Side-chain preferences of a nanobody designed against basic phospholipase A2 10

The target is basic phospholipase A2 10, from a family of enzymes that hydrolyse phospholipids. The site spans its N-terminal helix, the loops that follow, part of a central helix and a patch toward the C-terminus.

Target sequence: SLLQFNKMIKFETRKSGVPFYAAYGCYCGWGGRRPKDPTDRCCFVHDCCYGKLTKCNTKWDIYSYSLKSGYITCGKGTWCKEQICECDRVAAECLRRSLNTYKNEYMFYPDSRCRGPPEYTC

Starting nanobody sequence: QVQLVESGGGMVQPGGSLRLSCAASGFTVSDYVMSWVRRAPGKGPEWVSSILAEDGELLYADSVKGRFTISRDNAKNTLYLQMNSLKPEDTALYYCAKLDDFNIYGLFDWGQGTQVTVSS

Co-folded model of the target and the binder:
Amino acid sequence: SLLQFNKMIKFETRKSGVPFYAAYGCYCGWGGRRPKDPTDRCCFVHDCCYGKLTKCNTKWDIYSYSLKSGYITCGKGTWCKEQICECDRVAAECLRRSLNTYKNEYMFYPDSRCRGPPEYTC
Amino acid sequence: QVQLVESGGGMVQPGGSLRLSCAASGFTVSDYVMSWVRRAPGKGPEWVSSILAEDGELLYADSVKGRFTISRDNAKNTLYLQMNSLKPEDTALYYCAKLDDFNIYGLFDWGQGTQVTVSS
């Protein structure tokens, strides 16, 4: 679920997913047309990952996971639960790797600045 | 229906103080991450401060740490921003925003904003 994802984000980045990633750039929070930076690209890929799971309840299904020894581990469950957890784990790790370019000025980023041709690279 | 009404803005000299209020209806402020966001003339939104749901962890932008204090009054369902040692750079339209504690892809709700002007 998104609550579990928020906990993974805080575990990896030490930033709570809300507010630091809930409206960041063009893809974190809201789908946009072009990622602004590496952090925004993590969110774009996460959106794509959920989008491939058309038969799953990606936002609300509760999966098994653990936060041990500096790592996120996805536990056993239904195929959907395992896939959703994998999407969330990969995104949280991506956000961690992208911290060096994180910009507070991209928080609460206005939709009007996300103009351009749609990007369909999922 | 969710409603947020900011008040308490005004004109002050540098070094002065103001207390902003955000009266909320249609939801319980302690159930959500509540934030103050400001927009200076000709600039985009800038995050100022947040108070996290339930545990009440307080978060501040570096530019305001030690000068601003976020708080909430759960009985009045109201969010506050105490602003001390105000600088001309703090001049902006200040909004309160309601964010979902667990939904990083959720919609924001905001008020209409209250103007703070810091000038000699």

All structures and binding outcomes here come from computation, not experiment. Numbering is sequential along each chain and follows no antibody scheme.

In the starting model, binder CDR3 lies across target L2, L3, F5, W30, D47 and W60. Binder framework residues V37, P45, W47 and W110 gather around target F108, and binder E57 forms a salt bridge with target K10. Every replacement is in the binder, and each variant is compared with its parent, the best design so far.

The first variant has L to Y at both positions 99 and 107, in CDR3. L99 rests against target V18, P19 and F108, and L107 against target W30. The upshot is weaker predicted binding, so both leucines stay. No reliable pose emerges to show why, though tyrosine may be too bulky at either place.

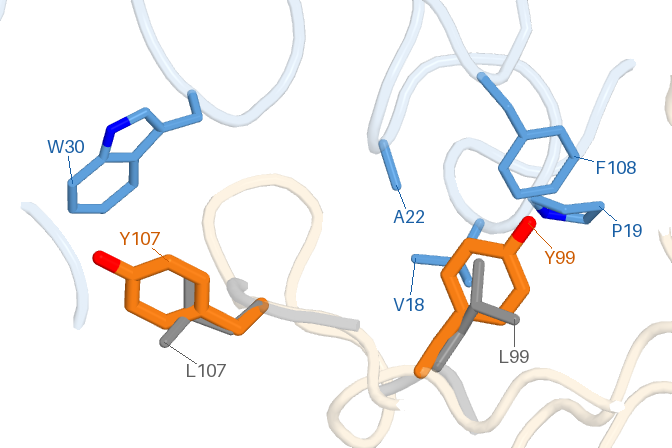
L to Y at positions 99 and 107, with old side chains gray, new ones orange, and target residues, including V18, P19, W30 and F108, blue. Throughout, dashed lines are the polar contacts of just the one model drawn; only those that persist from model to model count as bonds in the text.

Next come L to R at position 59 in CDR2 and I to R at position 104 in CDR3. L59 touches target P19 and F20, and I104 touches target F5. The predicted effect on affinity is detrimental. The new contacts are uncertain, but both replacements bring charge to nonpolar surfaces, a plausible cost.

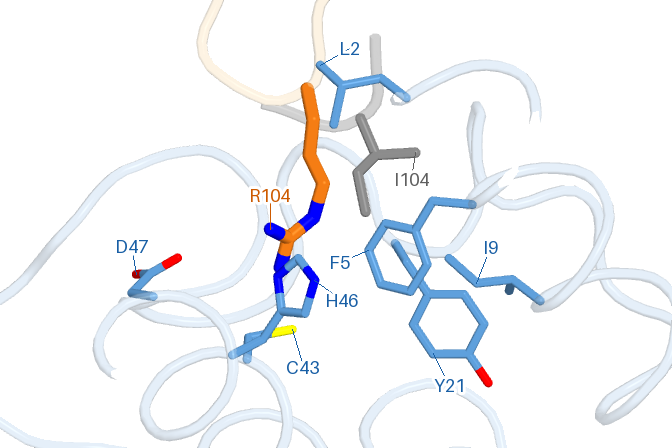
I to R at position 104, overlaid on the parent's pose near target L2, F5 and I9.

Another variant pairs S to K at position 50 in CDR2 with F to H at position 102 in CDR3. S50 grazes target P19, while F102 leans on target L3 and W60. Against the parent, computed binding is worse. The model cannot place this binder with confidence; a long, charged lysine may fit poorly beside target P19.

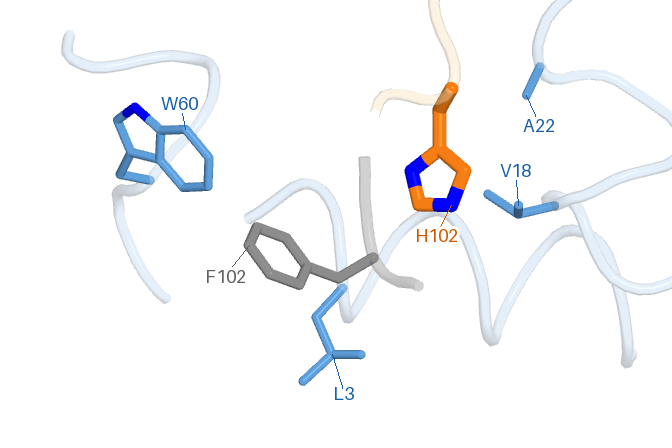
F to H at position 102, overlaid on the parent's pose near target L3 and W60.

S to P at position 35 in CDR1 comes with F to D at position 102. S35 only brushes target P19 and F108, and F102 again meets target L3 and W60. This variant is expected to lose affinity. Without a dependable pose the cause stays open: proline could disturb the binder's strand, or aspartate could suit its nonpolar neighbours badly.

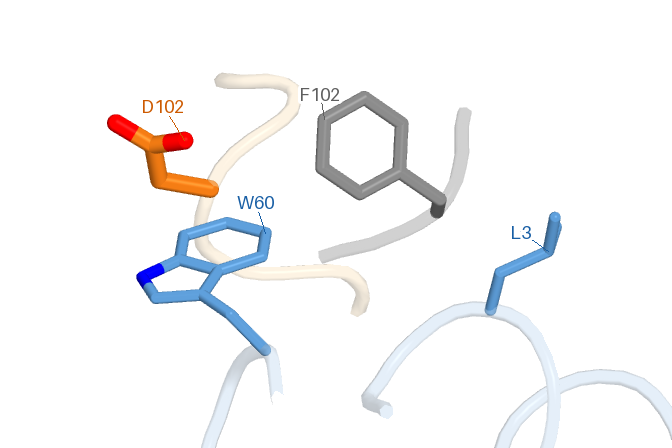
F to D at position 102, overlaid on the parent's pose beside target L3 and W60.

The next pair is V to F at position 33 in CDR1 and G to S at position 106 in CDR3. V33 sits on target V18 and P19, and G106 just reaches target W30. The modelled change in binding is a decrease, leaving the starting design as the parent. The pose is unresolved, though both residues grow and either might crowd the interface.

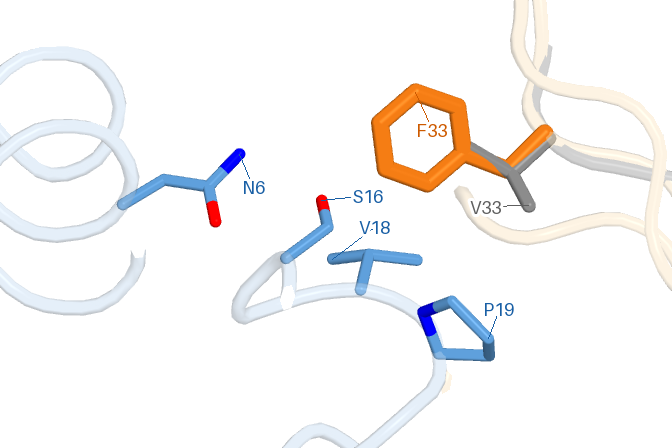
V to F at position 33, overlaid on the parent's pose near target V18 and P19.

F to A at position 102, on its own, removes the ring that lies against target L3 and W60. This variant turns out to bind better in the prediction and becomes the parent. A102 only skims target L2, L3 and W60, but binder D101, N103 and I104 gain contacts with target V18, W60 and Y21, respectively. The smaller side chain probably lets the surrounding loop settle closer.

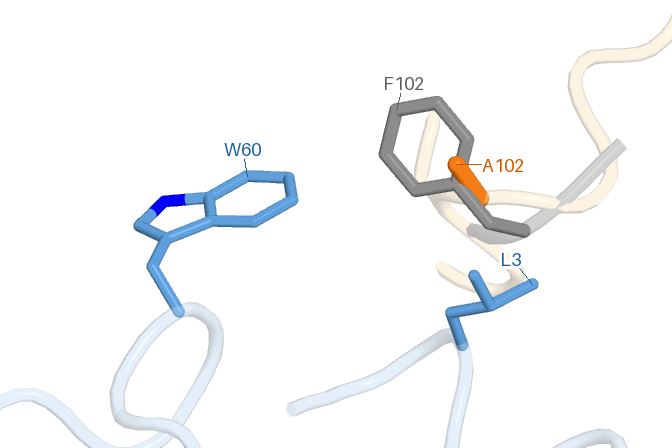
F to A at position 102, beside target L3 and W60.

L to Y at position 99 now accompanies F to M at position 108, also in CDR3. L99 contacts target V18, P19 and F108, while the binder's F108 meets target A23 and F108. The predicted effect on affinity is strongly detrimental. No trustworthy pose explains it, although both variants carrying Y99 fare poorly, which casts suspicion on a large ring there.

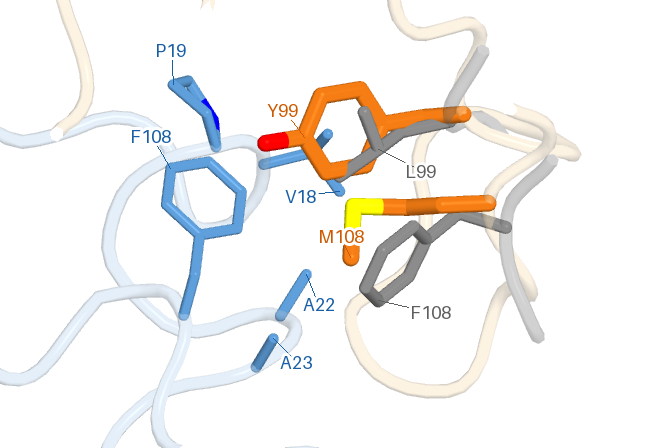
L to Y at position 99 and F to M at position 108, near target V18, P19, A23 and F108.

Y to F at position 105 in CDR3 removes one hydroxyl. In the current parent, Y105 touches target L2, G29, H46 and K59 and hydrogen-bonds to target H46 and D47. Compared with the parent, computed binding is far worse. F105 lies against target L2, G29, H46 and Y50 but makes neither hydrogen bond, suggesting that this pocket needs a polar group as well as packing.

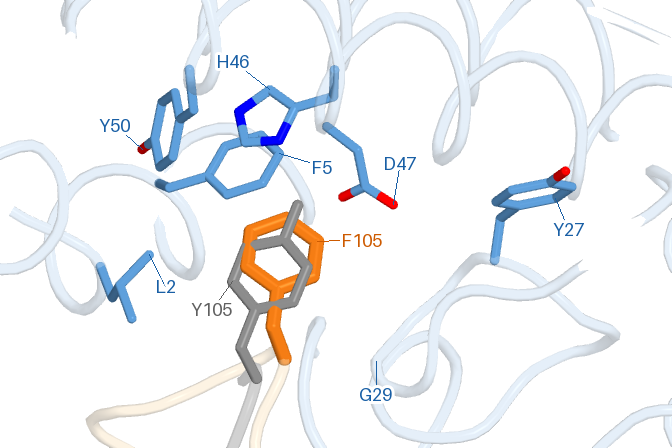
Y to F at position 105, among target L2, G29, H46, D47 and Y50.

D to E at position 101 in CDR3 is combined with Y to R at position 105. D101 touches target V18 and has a backbone hydrogen bond to target N6, while Y105 bonds to target H46 and D47. The variant is expected to keep about the affinity of the parent, which stays in place. E101 retains the backbone bond, and R105 touches target L2, hydrogen-bonds to H46 and forms a salt bridge with D47. These polar links may offset lost packing, including that of position 101 on target V18 and binder L99 on target P19.

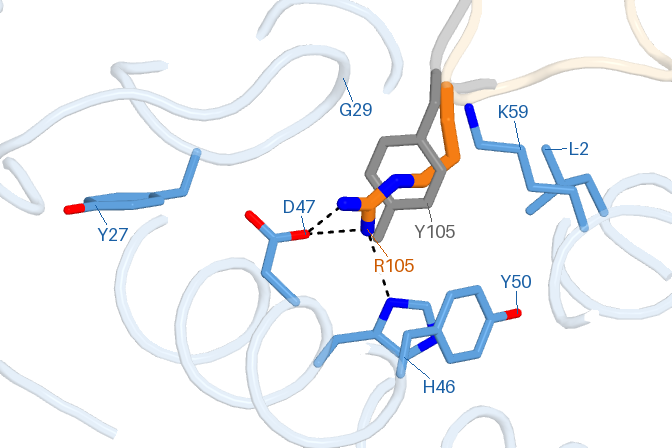
Y to R at position 105, near target L2, H46 and D47.

S to N at position 50 is tried with Y to D at position 105. S50 lies at the edge of target P19, and Y105 holds target H46 and D47. The modelled change in binding is a large decrease. The binder's placement is unclear, but a short, negative side chain would probably be repelled by target D47.

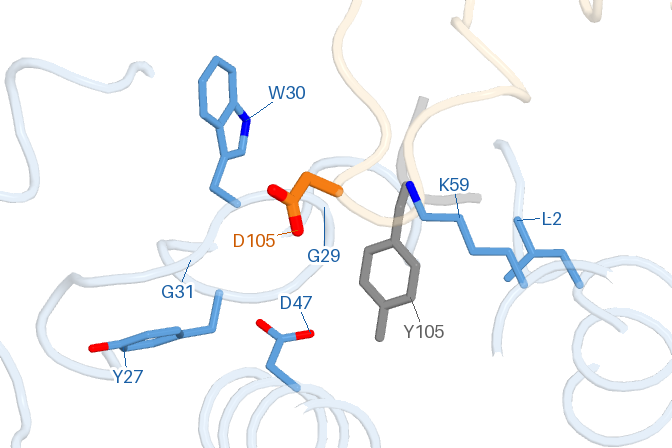
Y to D at position 105, near target G29, W30, D47 and K59.

I to L at position 104 moves a branch in a side chain that touches target L2, G17, V18, Y21 and A22. The result is weaker predicted binding, so isoleucine stays. L104 trades target L2 and Y21 for F5 and N6, and binder D101 loses target V18. Shape therefore seems to matter here, beyond hydrophobicity.

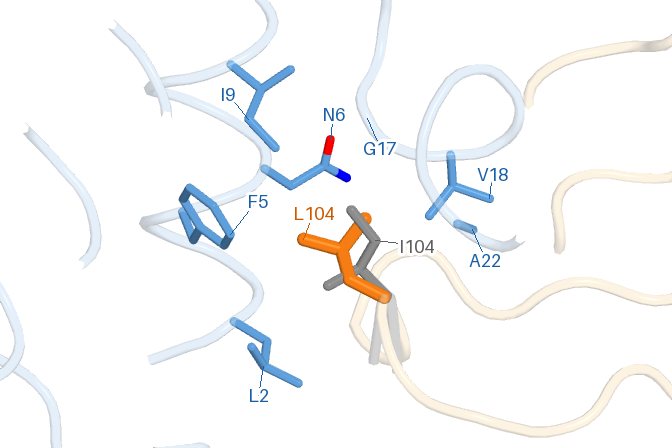
I to L at position 104, among target L2, F5, N6, V18 and A22.

L to Q at position 99 is paired with D to E at position 101. L99 lies on target V18, P19 and F108, and D101 meets target N6 and V18. The predicted effect on affinity is beneficial, and both replacements carry forward. Q99 keeps the same three partners, E101 keeps the backbone bond to target N6 but leaves V18, and binder V33 picks up target P19. These small shifts do not clearly explain the gain or assign it to either replacement.

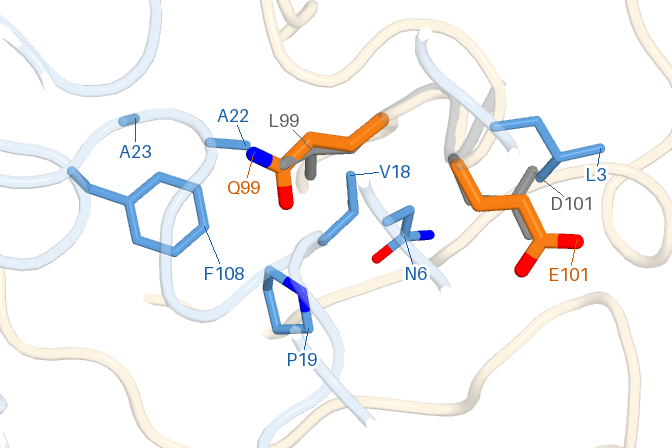
L to Q at position 99 and D to E at position 101, near target N6, V18, P19 and F108.

Y to W at position 105 comes with L to P at position 107. Y105 touches target L2, G29 and H46 and hydrogen-bonds to H46 and D47, while L107 rests on target W30. Relative to the parent, computed binding is better, and this variant takes its place. W105 gives up the bond to target D47, keeps the one to H46 and adds packing with F5, C28 and C43. P107 stays on target W30. Binder E101 gains target V18, while binder L52 and I104 lose target S16 and Y21, respectively. The indole may fill the pocket more fully, and proline may stiffen the loop, but their contributions cannot be separated.

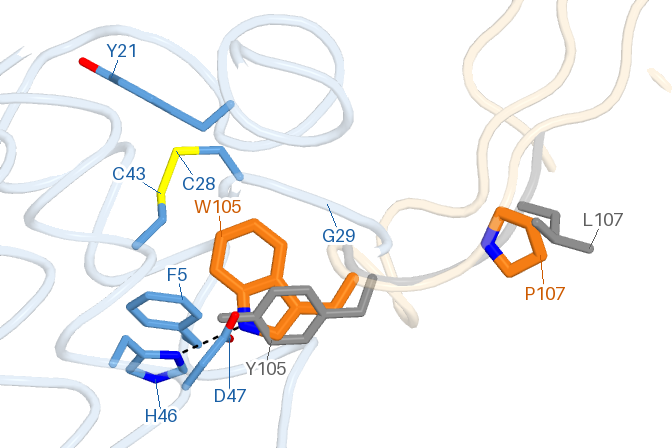
Y to W at position 105 and L to P at position 107, with target F5, C28, G29, C43 and H46.

N to D at position 103 in CDR3 joins W to R at position 105. N103 touches target W60, and W105 contacts target L2, F5, C28, G29, C43 and H46. The variant is expected to lose affinity and is set aside. D103 remains on target W60, binder I104 regains target Y21, and R105 bonds to target H46 and pairs with D47. Arginine misses target F5, C28 and C43, so its salt bridge may not repay the lost packing, though the new charge at 103 could also contribute.

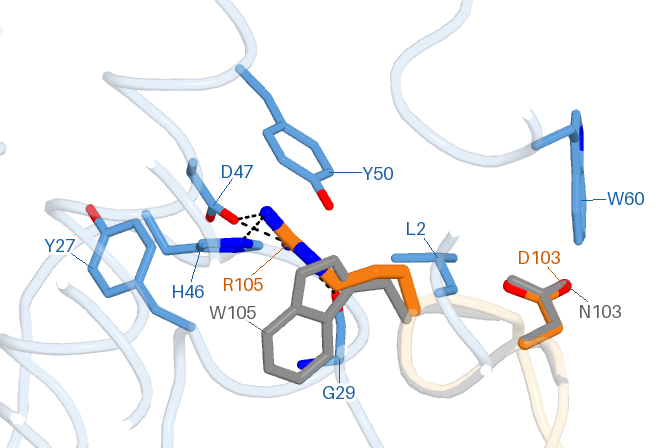
W to R at position 105 and N to D at position 103, near target H46, D47 and W60.

Q to M at position 99 is combined with I to N at position 104. Q99 touches target V18 and F108, and I104 touches target L2, G17, V18 and A22. The modelled change in binding is a steep decrease. M99 adds target P19 and binder F108 adds target A22, but N104 makes only glancing contact with target L2 and K59. Binder N103 also loses target W60, and W105 loses target C28 and C43. Losing the nonpolar anchor at 104 probably loosens the loop, although methionine's share is not isolated.

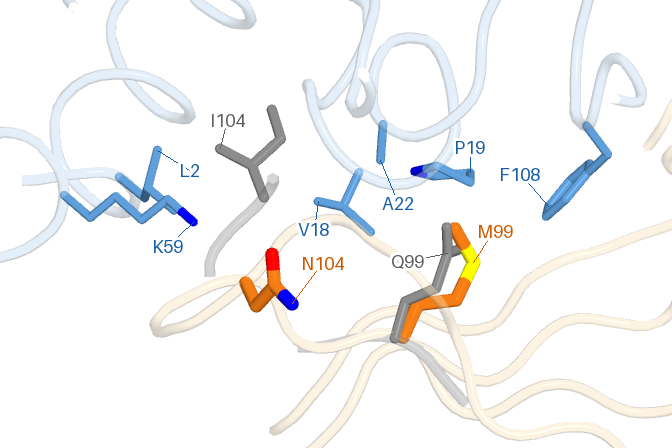
I to N at position 104 and Q to M at position 99, with the parent overlaid on the new pose near target L2, V18, P19 and F108.

The best design overall carries Q99, E101, A102, W105 and P107. It is predicted to bind far better than the starting design, and its interface is modelled with confidence.

Final sequence: QVQLVESGGGMVQPGGSLRLSCAASGFTVSDYVMSWVRRAPGKGPEWVSSILAEDGELLYADSVKGRFTISRDNAKNTLYLQMNSLKPEDTALYYCAKQDEANIWGPFDWGQGTQVTVSS

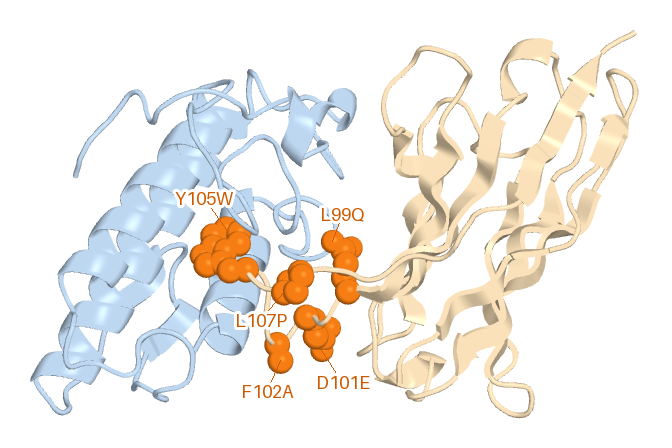
The whole final complex, with the target pale blue, the binder pale orange and side chains that differ from the start as orange spheres.

The predictions favor a binder whose CDR3 fills the pocket beside target H46 with a large aromatic residue that can also hydrogen-bond, as W105 does. Around it they favor isoleucine at 104 against target L2, G17, V18 and A22, and a small side chain at 102. Q99 with E101, and P107 with W105, are supported as pairs. The rest of the modelled interface relies on binder V33 and L59 covering target V18 to F20, binder V37, P45, W47 and F108 surrounding target F108, and the salt bridge from binder E57 to target K10.

The clearest things to avoid are phenylalanine at 105 and leucine at 104. Paired replacements also argue, less directly, against an acid at 105, polar or charged side chains at 104, tyrosine at 99, and larger polar side chains at 50.